Engineer: The target is a YbjN domain-containing protein from Maricaulaceae: MRFIDRSAIAVFVACMMFAPASHAQEGVIERIDAQALRALVTGLGHEITTETVSEAGQPVVAASNGQVNYVVAGTVCEDGQCQGMLSELVFTDTPVTLEVVNQVNQNYAAIKIVAMDDDHVVFSRYDVINGGTTLGALSTSVVTLLEVSSVIVRGNEE

The starting nanobody, numbered sequentially along its chain, is: QVQLQESGGGLVQTGGSLRLSCKASGRTSSLKVMAWSRQAPGKQREFVASINWKGTSIYYSGSVKGRFTVSRDNAKETVYLQMNDLKPEDSAVYYCAATKYPPRFPLDEYYKYWGRGTQVTVSS

Analyst: All structures and outcomes here come from comparing computed models of the complex, not from measurement.

Engineer: The first candidate puts tryptophan in place of Tyr101 and tyrosine in place of Glu109, both in the binder's CDR3. What happens?

Analyst: Tyr101 touches target Met116 and Asp117, hydrogen bonding to the Met116 backbone, while Glu109 rests on target Asn69. Predicted affinity rises, and this becomes the parent sequence. Trp101 keeps only the Met116 packing, but Tyr109 lies against target Asn69, Val71, Leu89 and Val90 and hydrogen bonds to the backbones of Asn69 and Val90. A ring with a polar tip plausibly suits that patch, though neither substitution is tested alone.

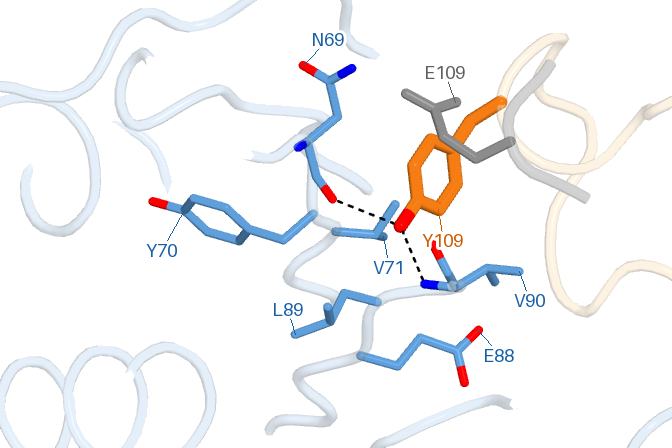
Tyrosine (orange) in place of Glu109 (gray), with target residues including Asn69, Val71 and Val90 in blue. Here and below, any dashes link polar atoms that lie close in one sampled model; some don't hold up in repeat predictions, and the text doesn't count them.

Engineer: What about phenylalanine in place of Leu107 and tryptophan in place of Tyr110?

Analyst: In CDR3, Leu107 touches target Thr52, Val60 and Val71, and Tyr110 meets target Val90 and hydrogen bonds to Glu88. The candidate is expected to be a much weaker binder. It cannot be placed reliably on the target, so crowding by the larger rings is only a guess.

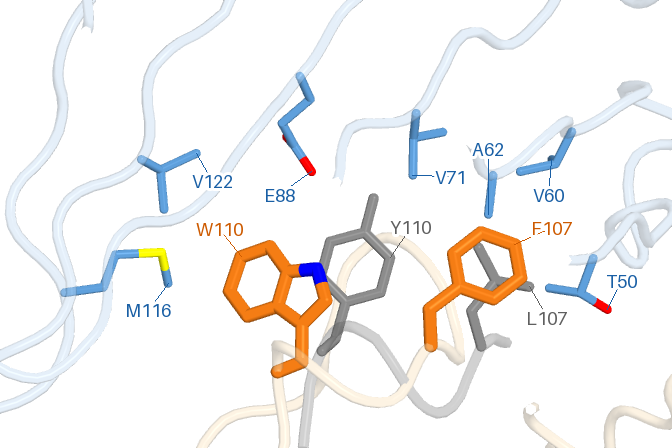
Phenylalanine in place of Leu107 and tryptophan in place of Tyr110, with target Val60, Val71 and Glu88.

Engineer: And tyrosine in place of Lys32, arginine in place of Trp53 and arginine in place of Tyr109?

Analyst: Lys32 in CDR1 and Trp53 in CDR2 have no lasting target contact, whereas Tyr109 has its backbone hydrogen bonds. Predicted affinity falls. Positions 32 and 53 remain unengaged, and Arg109 touches target Asn69 and Val71 without those bonds. That loss may matter, but the other substitutions could act indirectly.

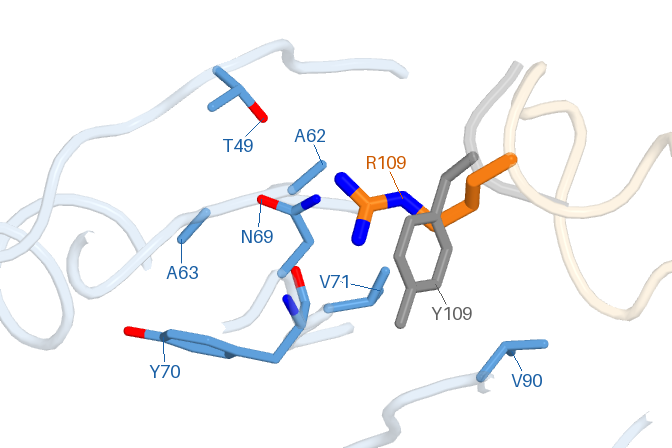
Arginine in place of Tyr109, with target Asn69, Val71 and Val90.

Engineer: How does threonine in place of Pro106 fare, with tryptophan in place of Tyr109?

Analyst: Pro106, in CDR3, sits against target Thr52 and Ser54, and Tyr109 links target Asn69 and Val90. The pair is predicted to destabilize the complex greatly. Thr106 makes no stable contact, while Trp109 covers target Ala62, Asn69, Val71 and Val90 but lacks the hydrogen bonds. Losing proline's rigidity and tyrosine's hydroxyl could both contribute.

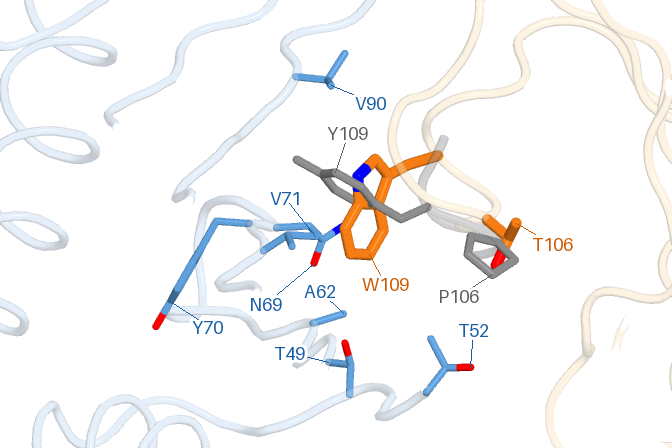
Tryptophan in place of Tyr109 and threonine in place of Pro106, with target Thr52, Asn69 and Val90.

Engineer: Suppose the binder has histidine in place of Phe105, leucine in place of Tyr109 and arginine in place of Lys112.

Analyst: Phe105, also in CDR3, occupies a hydrophobic patch of target Val60, Val71, Ala73 and Leu86. Tyr109 bonds to the target backbone, and binder Lys112 forms salt bridges with target Asp93 and Asp119 while touching His120. Predicted affinity falls sharply, and no dependable arrangement emerges. Polar histidine may suit that patch poorly, though its share is uncertain.

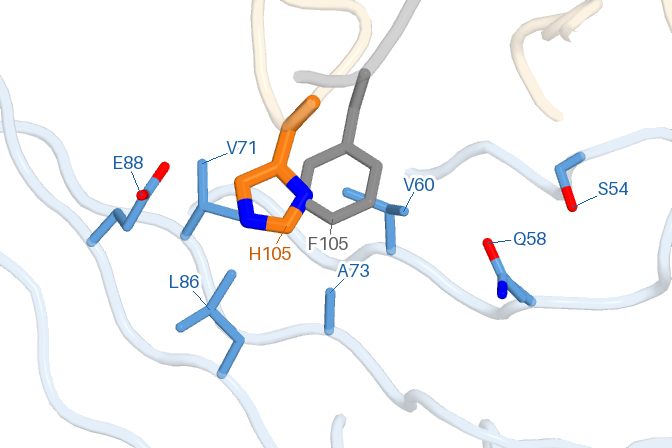
Histidine in place of Phe105, with target Val60, Val71, Ala73 and Leu86.

Engineer: What does threonine do in place of both Phe105 and Tyr110?

Analyst: Phe105 covers the hydrophobic patch, and Tyr110 contacts target Glu88 and Val90. A weaker binder is expected. The nanobody shifts: Thr105 touches target Val71 and hydrogen bonds to Glu88, while Thr110 meets target Val90 and bonds through its backbone to His120. These new bonds apparently cannot repay the lost aromatic packing.

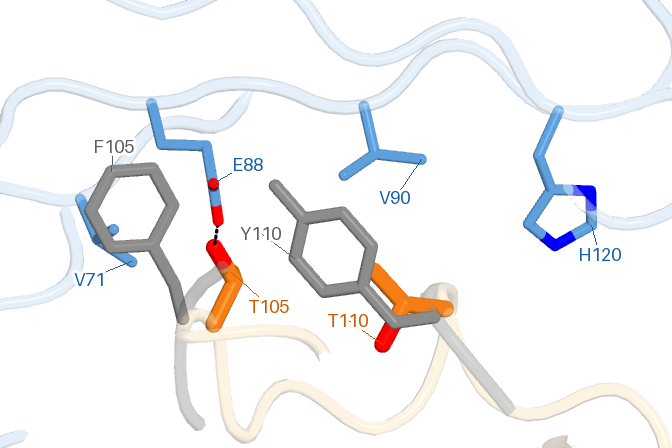
Threonine in place of Phe105 and Tyr110, with the old binder laid onto the new pose beside target Val71, Glu88, Val90 and His120.

Engineer: What about leucine in place of Trp101 and serine in place of Tyr113?

Analyst: Trp101 leans on target Met116, and Tyr113 in CDR3 has no consistent partner. These substitutions are predicted to destabilize the complex. Leu101 reaches target Val90, Met116 and His120, but binder Tyr110 loses Val90 and binder Lys112 loses His120. Leucine may simply be taking contacts from its neighbours.

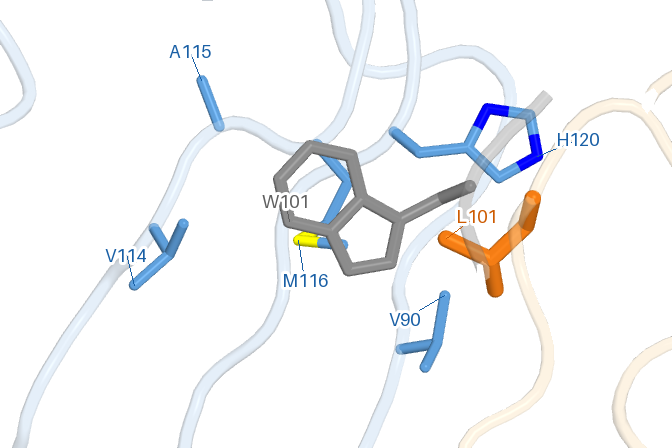
Leucine in place of Trp101, with target Val90, Met116 and His120.

Engineer: And leucine in place of Trp101 with valine in place of Tyr109?

Analyst: The parent sequence has Trp101 on target Met116 and Tyr109 across target Asn69, Val71, Leu89 and Val90. Here predicted affinity falls. Leu101 retains Met116, but Val109 reaches only Val90. Valine is short and has no hydroxyl, a likely cost, although leucine appears in both of these weaker predictions.

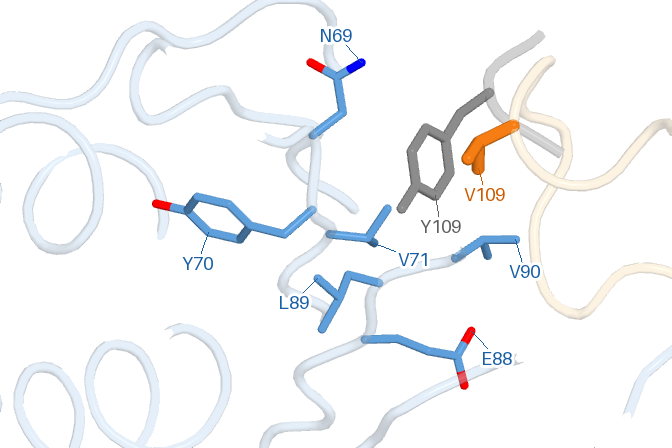
Valine in place of Tyr109, with target Asn69, Val71, Leu89 and Val90.

Engineer: What follows from leucine in place of Phe105 and arginine in place of Pro106?

Analyst: Phe105 fills the patch around target Val71, and Pro106 touches target Thr52 and Ser54. This is expected to be a far weaker binder. Its placement is too uncertain to read contacts, but a smaller hydrophobic group and a looser loop could undermine CDR3 together.

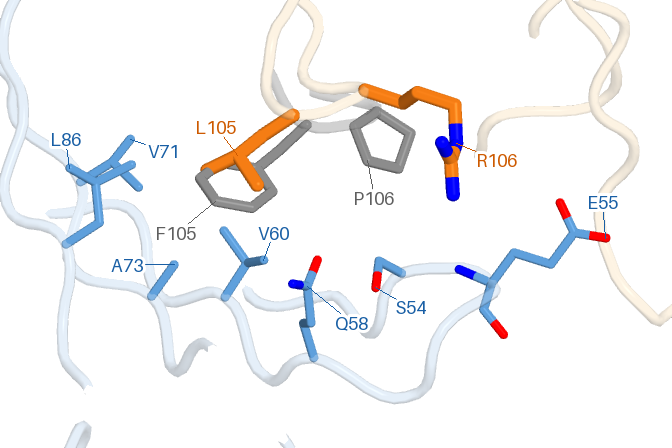
Leucine in place of Phe105 and arginine in place of Pro106, with target Ser54, Val60, Val71 and Leu86.

Engineer: How about asparagine in place of Tyr59 and lysine in place of Leu107?

Analyst: Tyr59 in CDR2 lies against target Glu55, and Leu107 against target Thr52, Val60 and Val71. Predicted affinity falls steeply, with no trustworthy model of the interface. Burying lysine's charge among valines would probably be costly, and losing the tyrosine ring may add to it.

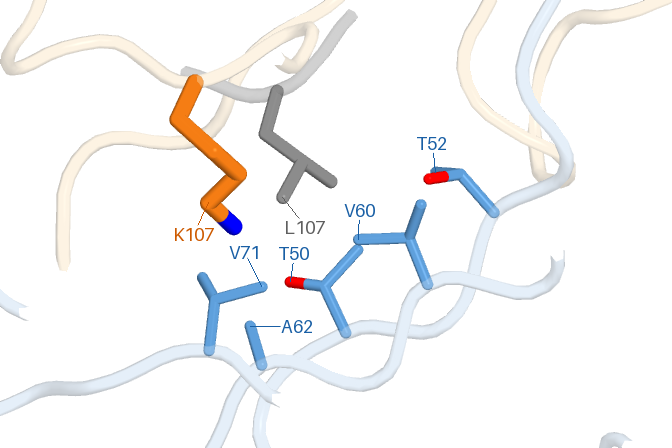
Lysine in place of Leu107, with target Thr52, Val60 and Val71.

Engineer: Take methionine in place of Trp101 and tyrosine in place of Arg104.

Analyst: Trp101 touches target Met116, while Arg104 in CDR3 rests on target Leu86 and forms a salt bridge with Glu88. The combination is predicted to destabilize the complex severely. The binder shifts, bringing Met101 onto target Val90, Asp117 and His120. Tyr104 still touches Glu88 but cannot pair with its charge, a plausible part of the loss.

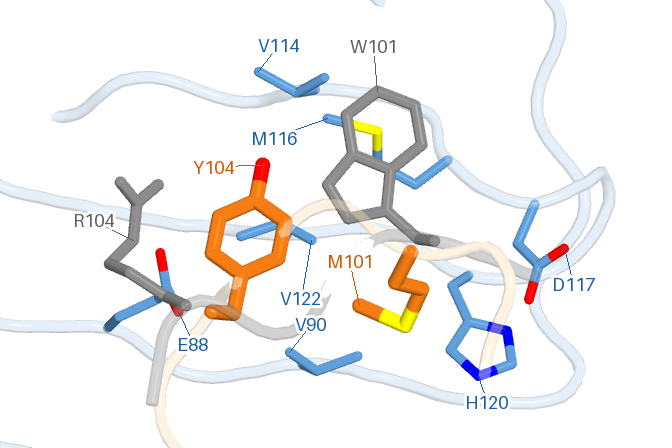
Methionine in place of Trp101 and tyrosine in place of Arg104, with target Glu88, Val90, Asp117 and His120.

Engineer: What about aspartate in place of Val33, with asparagine in place of both Pro102 and Tyr110?

Analyst: Val33 in CDR1 and Pro102 in CDR3 lack steady contacts, while Tyr110 hydrogen bonds to target Glu88 and touches Val90. This candidate is expected to be a stronger binder and becomes the parent sequence. Asp33 and Asn110 have no regular partners and Asn102 only grazes target Met116, so their contacts do not explain it.

The binder does shift, however. Its framework Phe47 meets target Thr52, and its Ile58 in CDR2 lies against target Glu55, with a hydrogen bond between their backbones. That new seating may supply the gain, although a similar shift also appears in candidates predicted to be weaker.

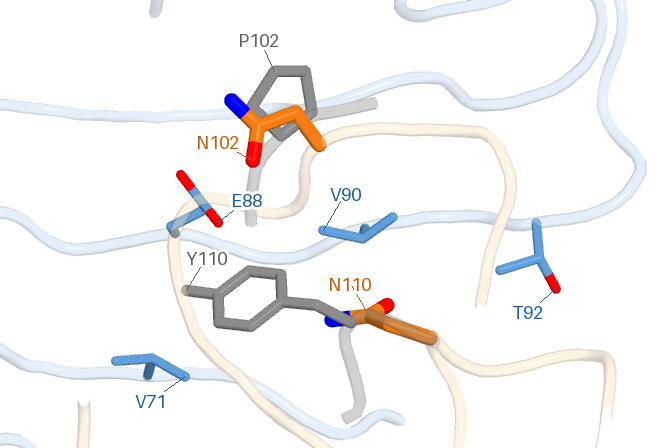
Asparagine in place of Tyr110 and Pro102, with target Val71, Glu88, Val90 and Thr92.

Engineer: From there, what of glutamate in place of Tyr59, tyrosine in place of Phe105 and methionine in place of Leu107?

Analyst: Tyr59 now touches target Ser54 and Val60, Phe105 the hydrophobic patch and target Glu88, and Leu107 target Ala62. Predicted affinity falls. Tyr105 keeps the same partners, Met107 reaches target Thr50, Ala62 and Val71, and Glu59 hydrogen bonds to the backbone of target Glu55. Yet binder Phe47 and Ile58 lose their new contacts, which may outweigh those additions.

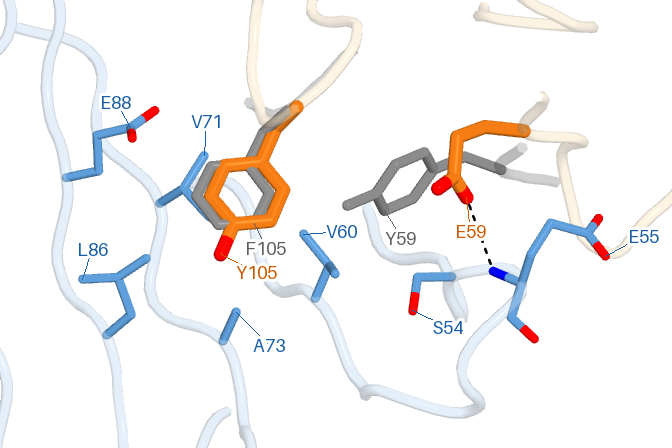
Tyrosine in place of Phe105 and glutamate in place of Tyr59, with target Ser54, Glu55, Val60 and Val71.

Engineer: And arginine in place of Tyr109 with phenylalanine in place of Tyr111?

Analyst: Since the shift, Tyr109 touches only target Asn69, and Tyr111 in CDR3 has no lasting contact. The pair is predicted to stabilize the complex, so both enter the parent sequence. Arg109 still meets Asn69 and Phe111 stays unengaged, leaving the gain unexplained. Unlike the earlier candidate with Arg109, this one has no backbone hydrogen bonds to lose there, which may make arginine acceptable.

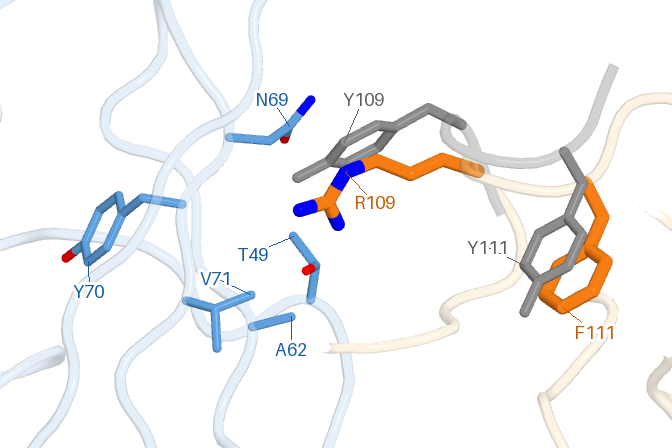
Arginine in place of Tyr109 and phenylalanine in place of Tyr111, with target Ala62, Asn69 and Val71.

Engineer: What happens with proline in place of Ile58 and glycine in place of Arg104?

Analyst: Ile58 pairs its backbone with target Glu55. Arg104 touches target Leu86 and bridges to Glu88, despite the nearby positive charge of target Lys112. A much weaker binder is expected, and its position is unresolved. Proline has no amide hydrogen and distorts strands, while glycine removes the salt bridge, so either could be responsible.

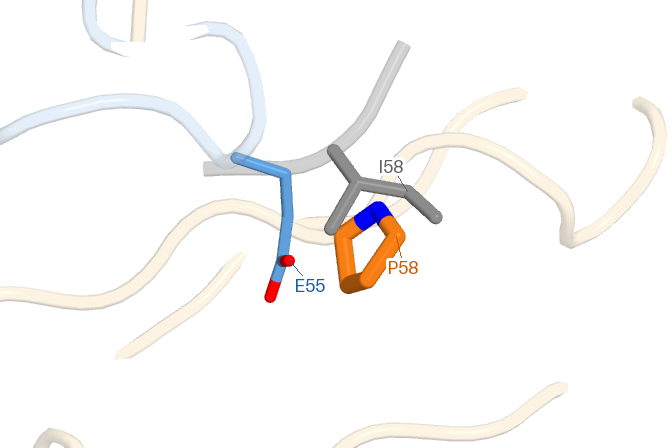
Proline in place of Ile58, with target Glu55.

Engineer: How about phenylalanine in place of Leu107 and glutamate in place of Arg109?

Analyst: Leu107 rests on target Ala62, and Arg109 on target Asn69. Together the substitutions are predicted to destabilize the complex. Phe107 spreads over target Thr50, Thr52, Val60, Ala62 and Val71, while Glu109 hardly reaches Asn69. Either the broader packing is a poorer fit, or it cannot offset the change at 109.

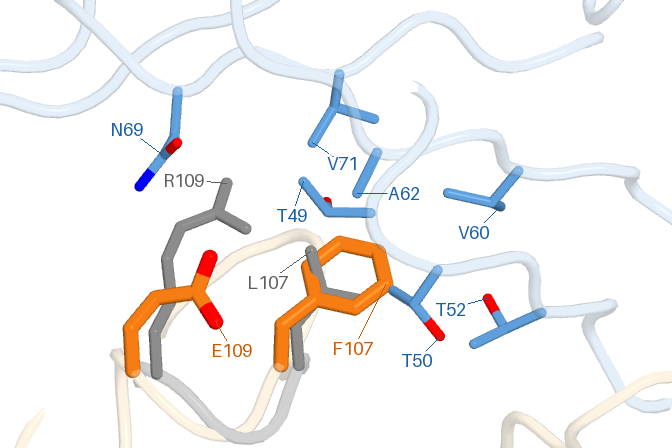
Phenylalanine in place of Leu107 and glutamate in place of Arg109, with target Thr52, Val60, Ala62 and Asn69.

Engineer: And tryptophan in place of Tyr59 with proline in place of Arg109?

Analyst: Tyr59 lies on target Ser54 and Val60, and Arg109 on target Asn69. Predicted affinity falls a long way. Trp59 keeps both partners and adds target Val53, while Pro109 merely brushes target Asn69 and Thr92. These modest changes hardly explain so large a drop, though proline may bend CDR3 unfavorably.

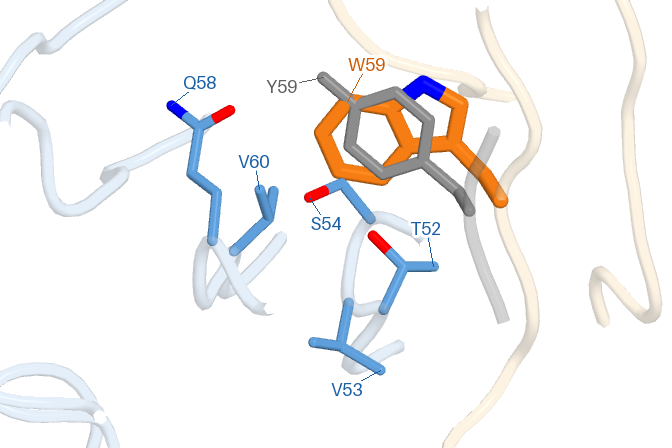
Tryptophan in place of Tyr59, with target Val53, Ser54 and Val60.

Engineer: Which candidate comes out best overall?

Analyst: The one carrying Asp33, Trp101, Asn102, Arg109, Asn110 and Phe111, which is expected to be a far stronger binder than the starting nanobody and has a confidently modelled interface: QVQLQESGGGLVQTGGSLRLSCKASGRTSSLKDMAWSRQAPGKQREFVASINWKGTSIYYSGSVKGRFTVSRDNAKETVYLQMNDLKPEDSAVYYCAATKWNPRFPLDRNFKYWGRGTQVTVSS

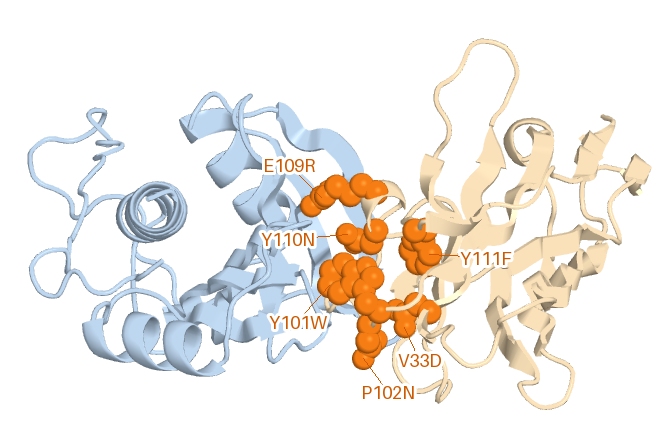
The final complex, with the target pale blue, the binder pale orange and side chains that differ from the start as orange spheres.

Engineer: What does this target want from a binder?

Analyst: The predictions favor a CDR3 that covers the hydrophobic face of the target's strands. Phe105 sits on target Val60, Val71, Ala73 and Leu86, with positive Arg104 pairing with target Glu88. Beside them, medium-sized nonpolar Leu107 meets target Ala62, and bulky Trp101 covers target Val90, Asp117 and His120. They also favor backbone pairing from binder Ile58 and Tyr60 to target Glu55 and Val53 respectively, supported by the binder's aromatic Phe47 and Tyr59. Position 109 appears to depend on the seating, with tyrosine favored when it reaches the target backbone and arginine acceptable after the shift.

Because the substitutions come in groups, the cautions are inferences. The predictions argue against smaller or more polar residues at 105, lysine or a large ring at 107, removing the charge at 104, replacing Pro106 or Tyr59, and putting proline at 58 or 109.